# Designing a minibinder against a DUF6547 family protein

The starting design was a 64-residue minibinder with three helices, and its target was a DUF6547 family protein from Verrucomicrobiota.

Target sequence: MSTPLQLYKKLLDGLVSIRTDVLGMWIRDRGWPELPENQKFNELLAQLTPEQREVVADIAAQARDGGIHDALVHLHDQICIDGLRLVQNGIELPVEPFDTQLYWDWTARCLGADWPDEQPQTTHLDGNSTRHEQMVDAVPKD

Starting binder sequence: MPNLVRGAARLSDDQLRVRRGKYREVIEETTAAEPTFLNVTRRGDAQSELAAVEQVLDEQARAR

Computed backbone of the complex, before any changes:
Amino acid sequence: MSTPLQLYKKLLDGLVSIRTDVLGMWIRDRGWPELPENQKFNELLAQLTPEQREVVADIAAQARDGGIHDALVHLHDQICIDGLRLVQNGIELPVEPFDTQLYWDWTARCLGADWPDEQPQTTHLDGNSTRHEQMVDAVPKD
Amino acid sequence: MPNLVRGAARLSDDQLRVRRGKYREVIEETTAAEPTFLNVTRRGDAQSELAAVEQVLDEQARAR
């Protein structure tokens, strides 16, 4: 039985894992499956060097990342503004458990950041508390 | 942008100040980093969210 926080982490790490895709492999090596509707793609690939195929595969990967990000932005708005809740096996996933948005947490994980509760924690030793106190600011006047 | 302000308006003053600090830090870090797609995306998110947080904090200060 997973805790609500574990379900949240698993959801987002699952979305990181789907960034690895068959399309990149098709572009770099195999081509599209041999179907009539795919002929135009394979004709283009036959004209490209391996270096050029790498660039096309990178473009495709960026388009997929943008799609996931934008979907998470939309889902976040529905959760935080429109009352949408995610439930798995009767367990409601937390809303912003790290005080950050879905897409923010996803992007951080894509970039290799650890979950905040899995990092070395700041202790209450000297110097450590200074950063926490400095985040409690007066509202600046422009 | 209106959705970001509506989202931020639901937060306490303490939550807003913590987020403001996080967004400022991330903007600085991502500005120094290589401009990969993900780094640029994360910076843009932080900039938009910071603007919303600062708007709500300003409105709360003016209402006091």
């Amino acid at each position: 039985m997973s805790t609500p926080l574990q379900l949240y982490k698993k959801l987002l790490d699952g979305l990181v894992s789907i960034r690895t895709d068959v399309l990149g492999m098709w572009i770099r090596d195999r081509g599209w499956p041999e179907l009539p509707e795919n002929q135009k793609f394979n004709e283009l690939l036959a004209q490209l060097t391996p270096e050029q195929r790498e660039v096309v595969a990178d473009i495709a990967a960026q388009a997929r990342d943008g799609g996931i990000h934008d979907a998470l932005v939309h889902l976040h708005d529905q959760i935080c503004i429109d009352g949408l809740r995610l439930v798995q096996n009767g367990i409601e996933l937390p809303v912003e458990p790290f005080d950050t948005q879905l897409y923010w947490d996803w992007t951080a994980r894509c970039l290799g950041a650890d979950w905040p509760d899995e990092q070395p924690q700041t202790t209450h030793l000297d110097g450590n508390s200074t950063r926490h106190e400095q985040m409690v600011d007066a509202v600046p006047k422009d | 942008m209106p959705n970001l302000v509506r989202g931020a308006a639901r937060l306490s003053d303490d939550q807003l100040r913590v987020r403001r600090g996080k967004y400022r830090e991330v903007i600085e870090e991502t500005t120094a980093a290589e401009p990969t797609f993900l780094n640029v995306t994360r910076r843009g998110d932080a900039q938009s969210e910071l603007a919303a947080v600062e708007q709500v904090l300003d409105e709360q200060a003016r209402a006091r």

Every structure and binding outcome described here came from computation, with nothing measured in the laboratory.

The binder's helix 3 lay against a helical face of the target that included H69, Y103, W104 and L111. Helix 2 also reached the target's W104, along with the loop running from E96 to Q101. The binder's N-terminal loop and helix 1 met the target's D77, C80 and I81.

A script chose the mutations. Each variant was built from the best design so far, called the template, and compared with it.

## 1. F37E

Predicted affinity fell with F37E. The binder's F37, in helix 3, had rested on the target's Q62, D65 and G66, whereas the variant could not be placed reliably. Glycine leaves room for a flat ring to lie against a helix. Glutamate probably filled that space poorly and brought a negative charge close to D65.

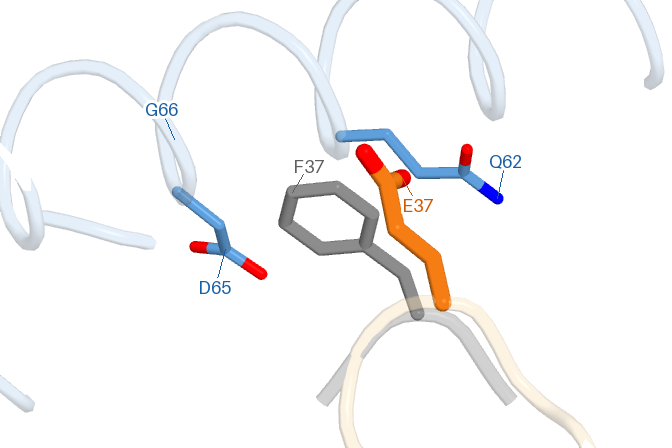
F37E laid onto the template's pose near the target's Q62, D65 and G66, with the old side chain gray, the new one orange and target residues blue. Each close-up shows one of several predicted models, with close polar atoms joined by dashes; the text follows the consensus of the predictions, so the two can differ.

## 2. E25I

With E25I, binding was likely to be far poorer. The binder's E25, in helix 2, had formed a salt bridge with the target's R131, which isoleucine cannot do. Losing that charge pair may have mattered, but the variant had no dependable pose in which to check. The starting design remained the template.

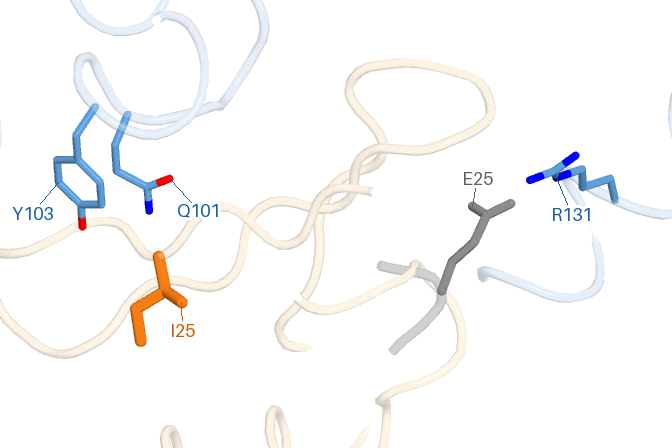
E25I laid onto the template's pose, with the target's Q101, Y103 and R131.

## 3. R42H

What R42H did, in the prediction, was boost binding. In helix 3, arginine had hydrogen-bonded to the backbone of the target's W104 and touched W104, T107 and A108. Histidine gave up the bond and A108, kept the other two contacts and added L111. A compact ring seemingly suited this largely nonpolar patch better than a long, charged chain, even though the binder's D45 lost some packing. R42H entered the template.

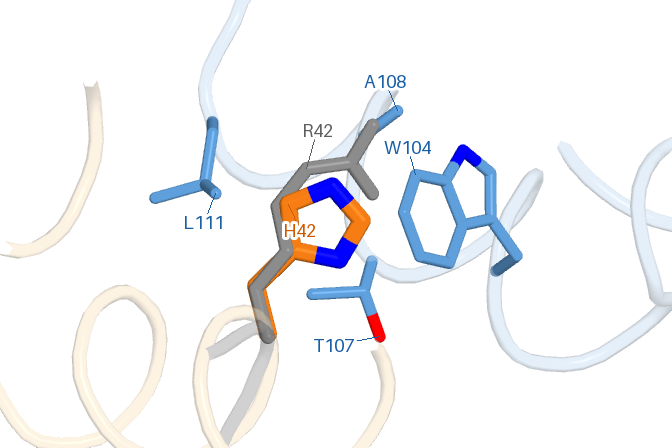
R42H among the target's W104, T107, A108 and L111.

## 4. R19E/F37L/D45H

R19E/F37L/D45H was predicted to impair binding severely. No trustworthy pose emerged. In the template, the binder's R19 (helix 2) had paired with the target's E96, F37 had covered G66 and its neighbours, and D45 (helix 3) had hydrogen-bonded to H69. The variant reversed a charge facing an acidic loop, shrank a ring and removed a carboxylate, and any of these could have contributed.

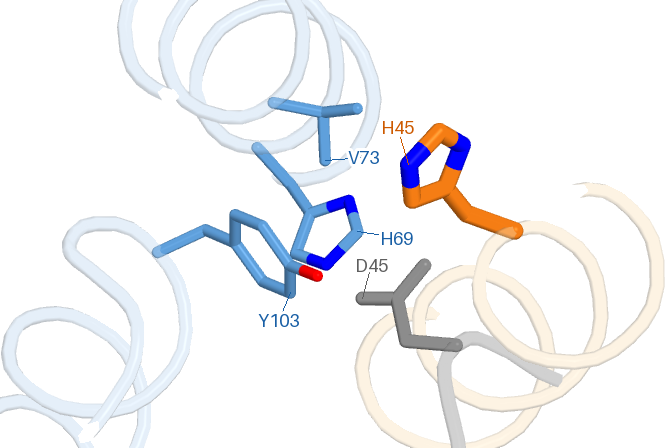
D45H with the target's H69, V73 and Y103.

## 5. L38F

Computed affinity was essentially unaltered by L38F. The binder's L38, in helix 3, had nestled against the target's D65, W106, C110 and L111. Phenylalanine kept all of these and also reached the target's R19. The site apparently had room for a larger hydrophobic group without rewarding it, and leucine stayed.

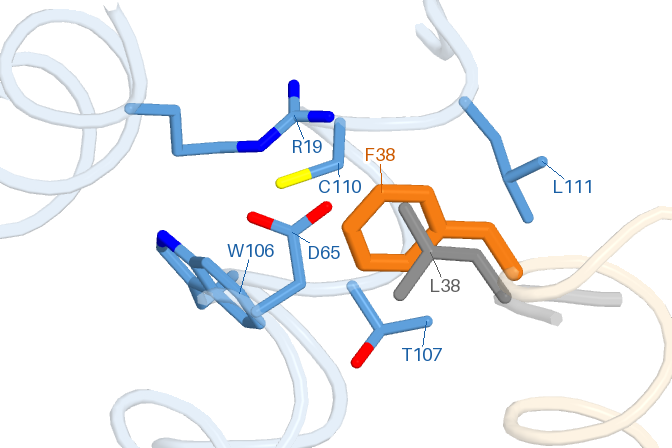
L38F beside the target's R19, D65, W106, T107, C110 and L111.

## 6. G7Q

Once G7Q was made, binding was expected to be far better. The binder's G7, in helix 1, had made no lasting contact. Glutamine hydrogen-bonded to the target's D77 and lay against C80 and I81, while the binder's N3 let go of I81. The new side chain probably filled a vacant space, with its amide serving the acid and its methylenes the nonpolar residues. Replacing glycine may also have steadied the helix. G7Q was carried forward alongside R42H.

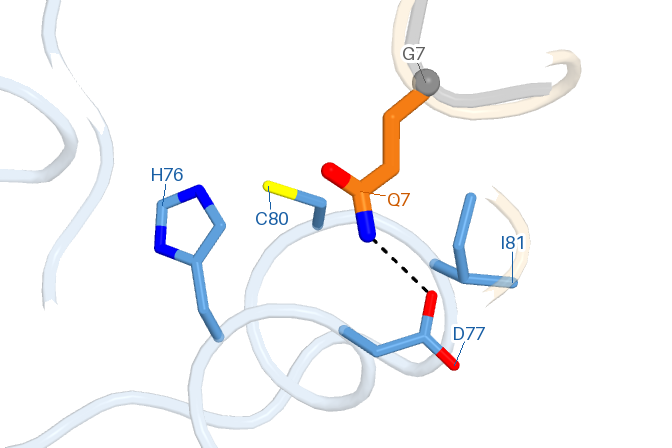
G7Q with the target's H76, D77, C80 and I81.

## 7. R19N/D45Q/A46S

The modelled effect of R19N/D45Q/A46S was to reduce binding sharply. The binder settled into a different pose. Its N19 only grazed the target's V139, where arginine had engaged E96 and D99. Its Q45 met the target's Q101 and hydrogen-bonded to W104 instead of H69, and S46 lost alanine's contact with W104. As in variant 4, positions 19 and 45 changed together, so their effects could not be separated.

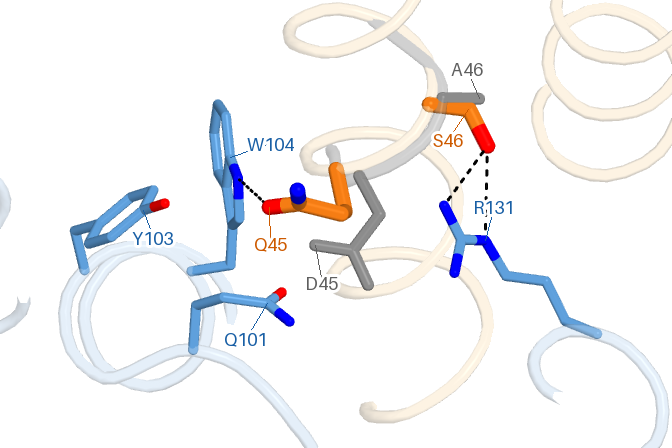
D45Q/A46S with the old binder laid onto the new pose, near the target's Q101, Y103, W104 and R131.

## 8. L38F

L38F, now on the template containing Q7, made little difference to predicted binding. The ring kept leucine's contacts with the target's D65, C110 and L111 and added R19 and W106. Again, touching more of the target brought no clear advantage, and the mutation was left out.

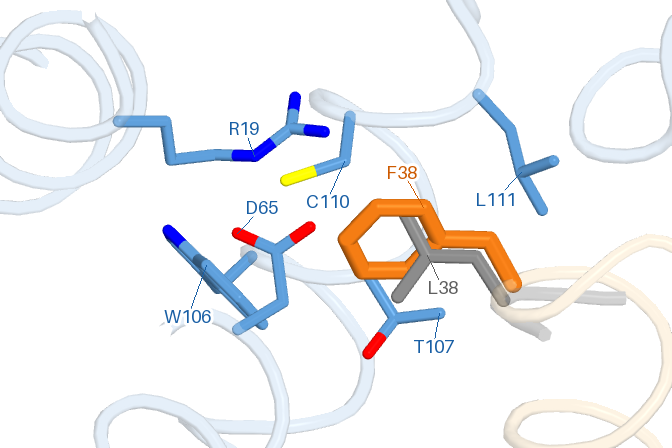
L38F surrounded by the target's R19, D65, W106, T107, C110 and L111.

## 9. K22D

With K22D, predicted affinity stayed about level. Lysine in helix 2 had leaned on the target's T100. Aspartate instead hydrogen-bonded to H132 and touched V136, near the target's C-terminus. The binder's V26 and T30 also met that stretch, while its E29 came close to the like-charged D137. These gains and costs may have cancelled, and lysine was retained.

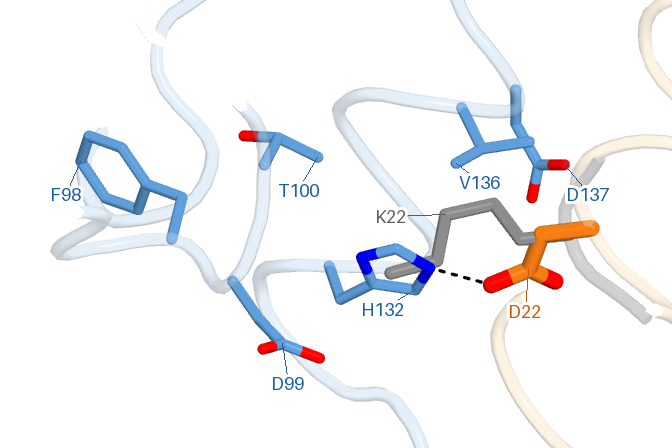
K22D with the target's F98, D99, T100, H132, V136 and D137.

## 10. D45F

With D45F in place, binding was likely to be much poorer. Aspartate had hydrogen-bonded to the target's H69 and touched Y103 and W104. Phenylalanine pressed against H69, V73 and Y103 but could not form that bond, and the binder's H42 and A46 lost their contacts with the target's L111 and W104, respectively. The site seemed to need a small polar partner for H69, a reading that also fitted the histidine and glutamine variants.

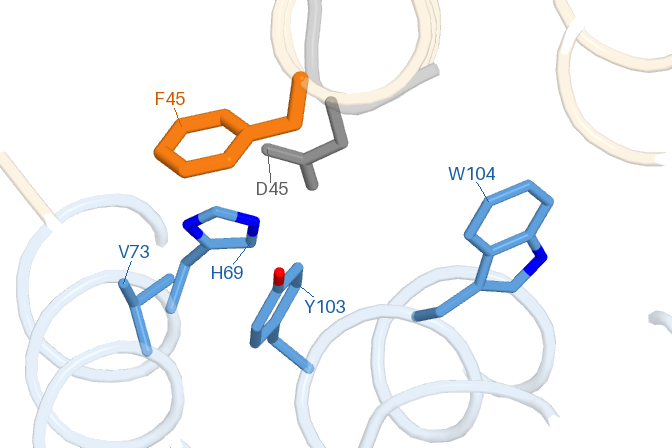
D45F among the target's H69, V73, Y103 and W104.

## 11. E34R

What E34R did, in the model, was leave binding much as it was. Neither side chain at this binder loop position held a contact with the target, which probably explained why reversing the charge mattered so little. The template was unchanged.

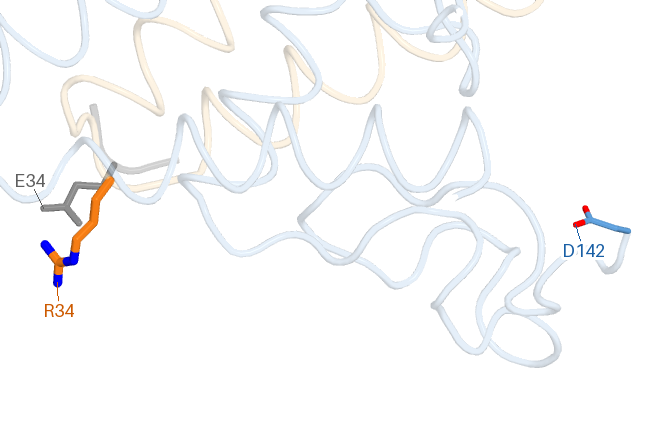
E34R with the target's D142.

## 12. L11H/S12D/V26A

L11H/S12D/V26A probably improved binding, going by the prediction. In the loop after helix 1, the binder's H11 just brushed the target's E96 and D12 made no stable contact; neither predecessor had engaged the target. In helix 2, A26 touched the target's W104 as valine had.

The clearer changes lay elsewhere. The binder's R10 and R19 gained salt bridges with the target's E96 and D99, respectively, each giving up a backbone hydrogen bond, and K22 bonded to the backbone of the target's F98. A small adjustment against the acidic loop may have helped, but no single mutation could be credited. All three joined the template.

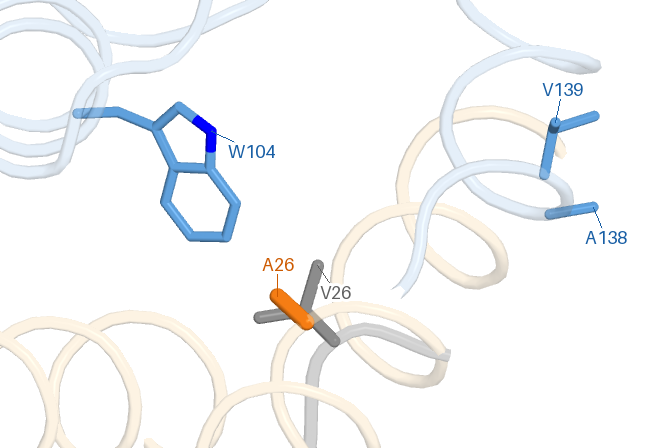
V26A with the target's W104, A138 and V139.

## 13. N3D

Predicted affinity hardly moved with N3D. Both residues, in the binder's N-terminal loop, made a backbone hydrogen bond to the target's D77. Such a bond depends little on the side chain, which may be why even an acid was tolerated. Asparagine stayed.

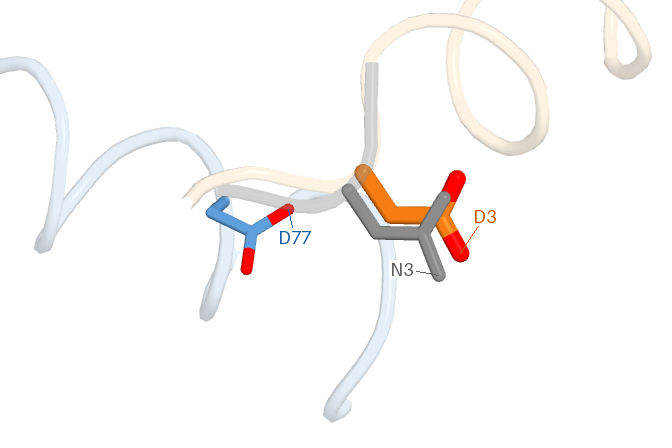
N3D beside the target's D77.

## 14. K22R

With K22R, binding was expected to be comparable. Arginine traded lysine's bond to the backbone of the target's F98 for a backbone bond and salt bridge with D99, and also touched T100 and W104. Meanwhile the binder's R10 lost its bridge to the target's E96, and its R19 and H42 lost some packing. Contacts seemed merely to have been redistributed, and K22R was not kept.

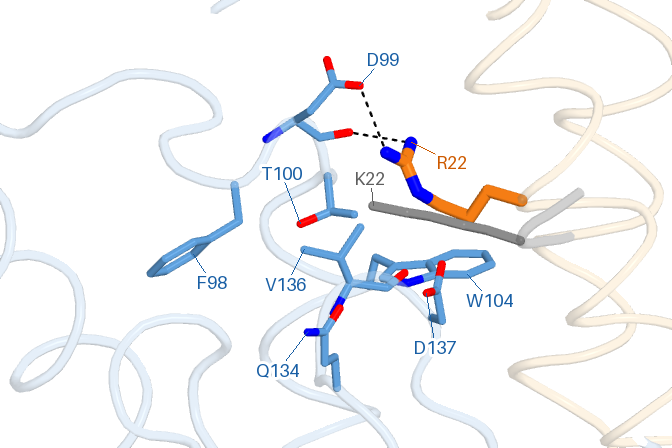
K22R near the target's F98, D99, T100 and W104.

## 15. N3K

In the prediction, N3K left binding about where it was. Lysine rested against the target's D77 without the earlier backbone bond and formed no salt bridge. Neither charge had offered an advantage at this position, so the template kept N3.

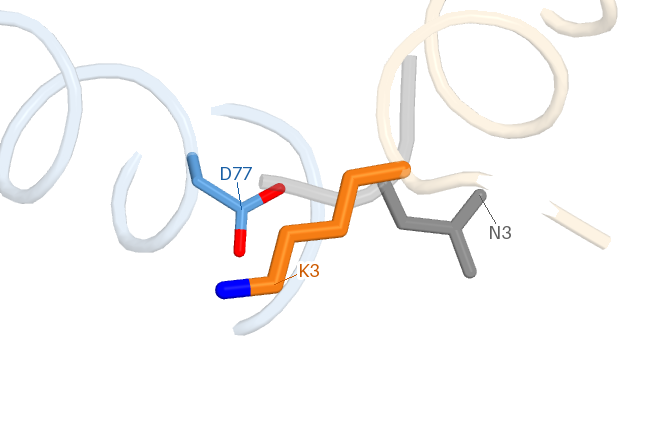
N3K beside the target's D77.

## 16. P2L/Y23M/A46P

P2L/Y23M/A46P was predicted to impair binding greatly. The binder's P2, in the N-terminal loop, had touched the target's V73 and D77, and Y23, in helix 2, had hydrogen-bonded to Q101 and lain against W104. Neither replacement held a contact. The binder's P46 still touched W104, but proline lacks the backbone NH that a helix needs and may have distorted helix 3. The salt bridges gained in variant 12 also disappeared. The damage could not be assigned to one mutation.

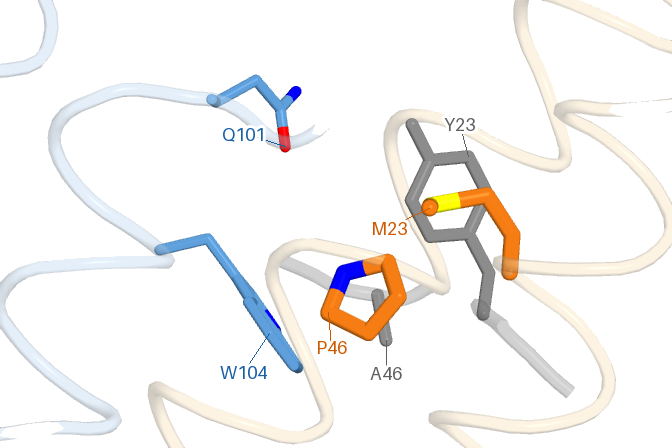
Y23M/A46P with the target's Q101 and W104.

## 17. Y23S

Computed affinity was roughly unaltered by Y23S. Serine lost the bond to the target's Q101 and only skimmed W104. The salt bridges from variant 12 vanished again, while the binder's V18 gained a contact with the target's D99. The contacts did not explain this tolerance. It did suggest that losing tyrosine was not the main problem in variant 16. Y23 stayed in the template.

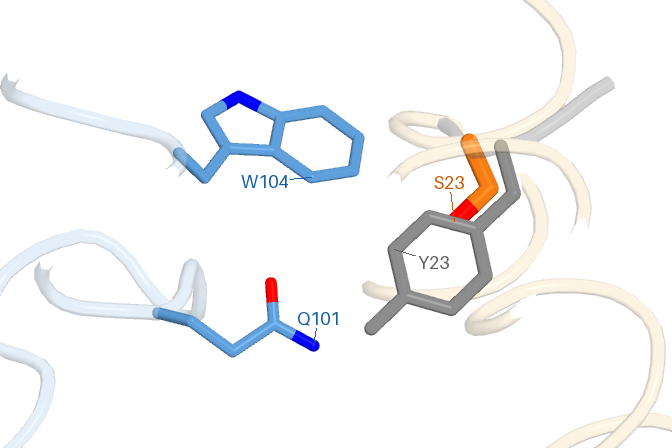
Y23S with the target's Q101 and W104.

## 18. E29D

With E29D, binding was likely to be similar. Glutamate in helix 2 had held no contact, whereas aspartate formed a salt bridge with the target's K141. A pair so near the end of the target's chain may have been too exposed or mobile to add much. E29D was not adopted.

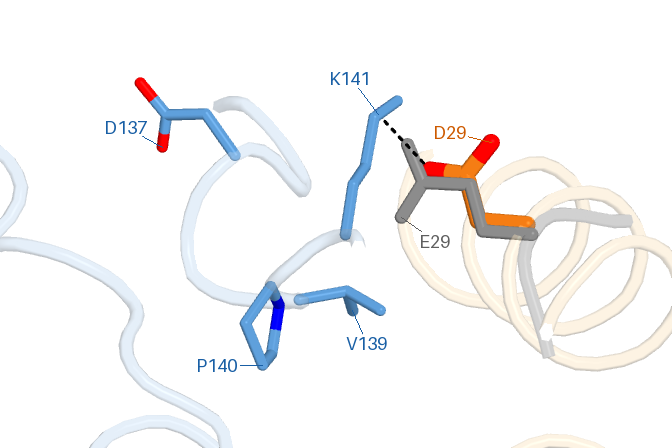
E29D with the target's D137, V139, P140 and K141.

## The final design and what the target wants

The best design was variant 12, carrying G7Q/L11H/S12D/V26A/R42H. It had a confidently modelled interface and was predicted to bind far better than the start.

Final binder sequence: MPNLVRQAARHDDDQLRVRRGKYREAIEETTAAEPTFLNVTHRGDAQSELAAVEQVLDEQARAR

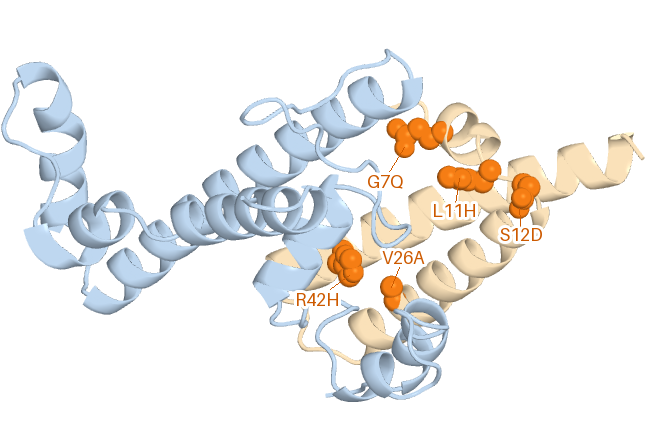
The final complex, with the target pale blue, the binder pale orange and the side chains that differ from the start as orange spheres.

The predictions favored a binder anchored through helix 3. That meant a small acid at 45 to partner the target's H69, histidine over arginine at 42 against W104, T107 and L111, and phenylalanine over glutamate at 37 against G66. At 38, leucine and phenylalanine served about equally. In helix 1, glutamine at 7 gave the one large predicted gain, offering both a hydrogen bond to the target's D77 and packing on C80 and I81.

In helix 2, the predictions favored glutamate over isoleucine at 25, although its salt bridge was absent from the final model. Arginine at 19 complemented the target's E96 and D99, but it was never changed alone, and H11, D12 and A26 were supported only as a set. Binder positions 3, 22, 23, 29 and 34 tolerated the single changes tried.

The changes to avoid, by these predictions, were a bulky nonpolar group at 45, an acid at 37 and isoleucine at 25, and less certainly the loss of arginine at 19 or a proline within helix 3. Extra contacts with the target's C-terminal stretch brought no clear predicted benefit.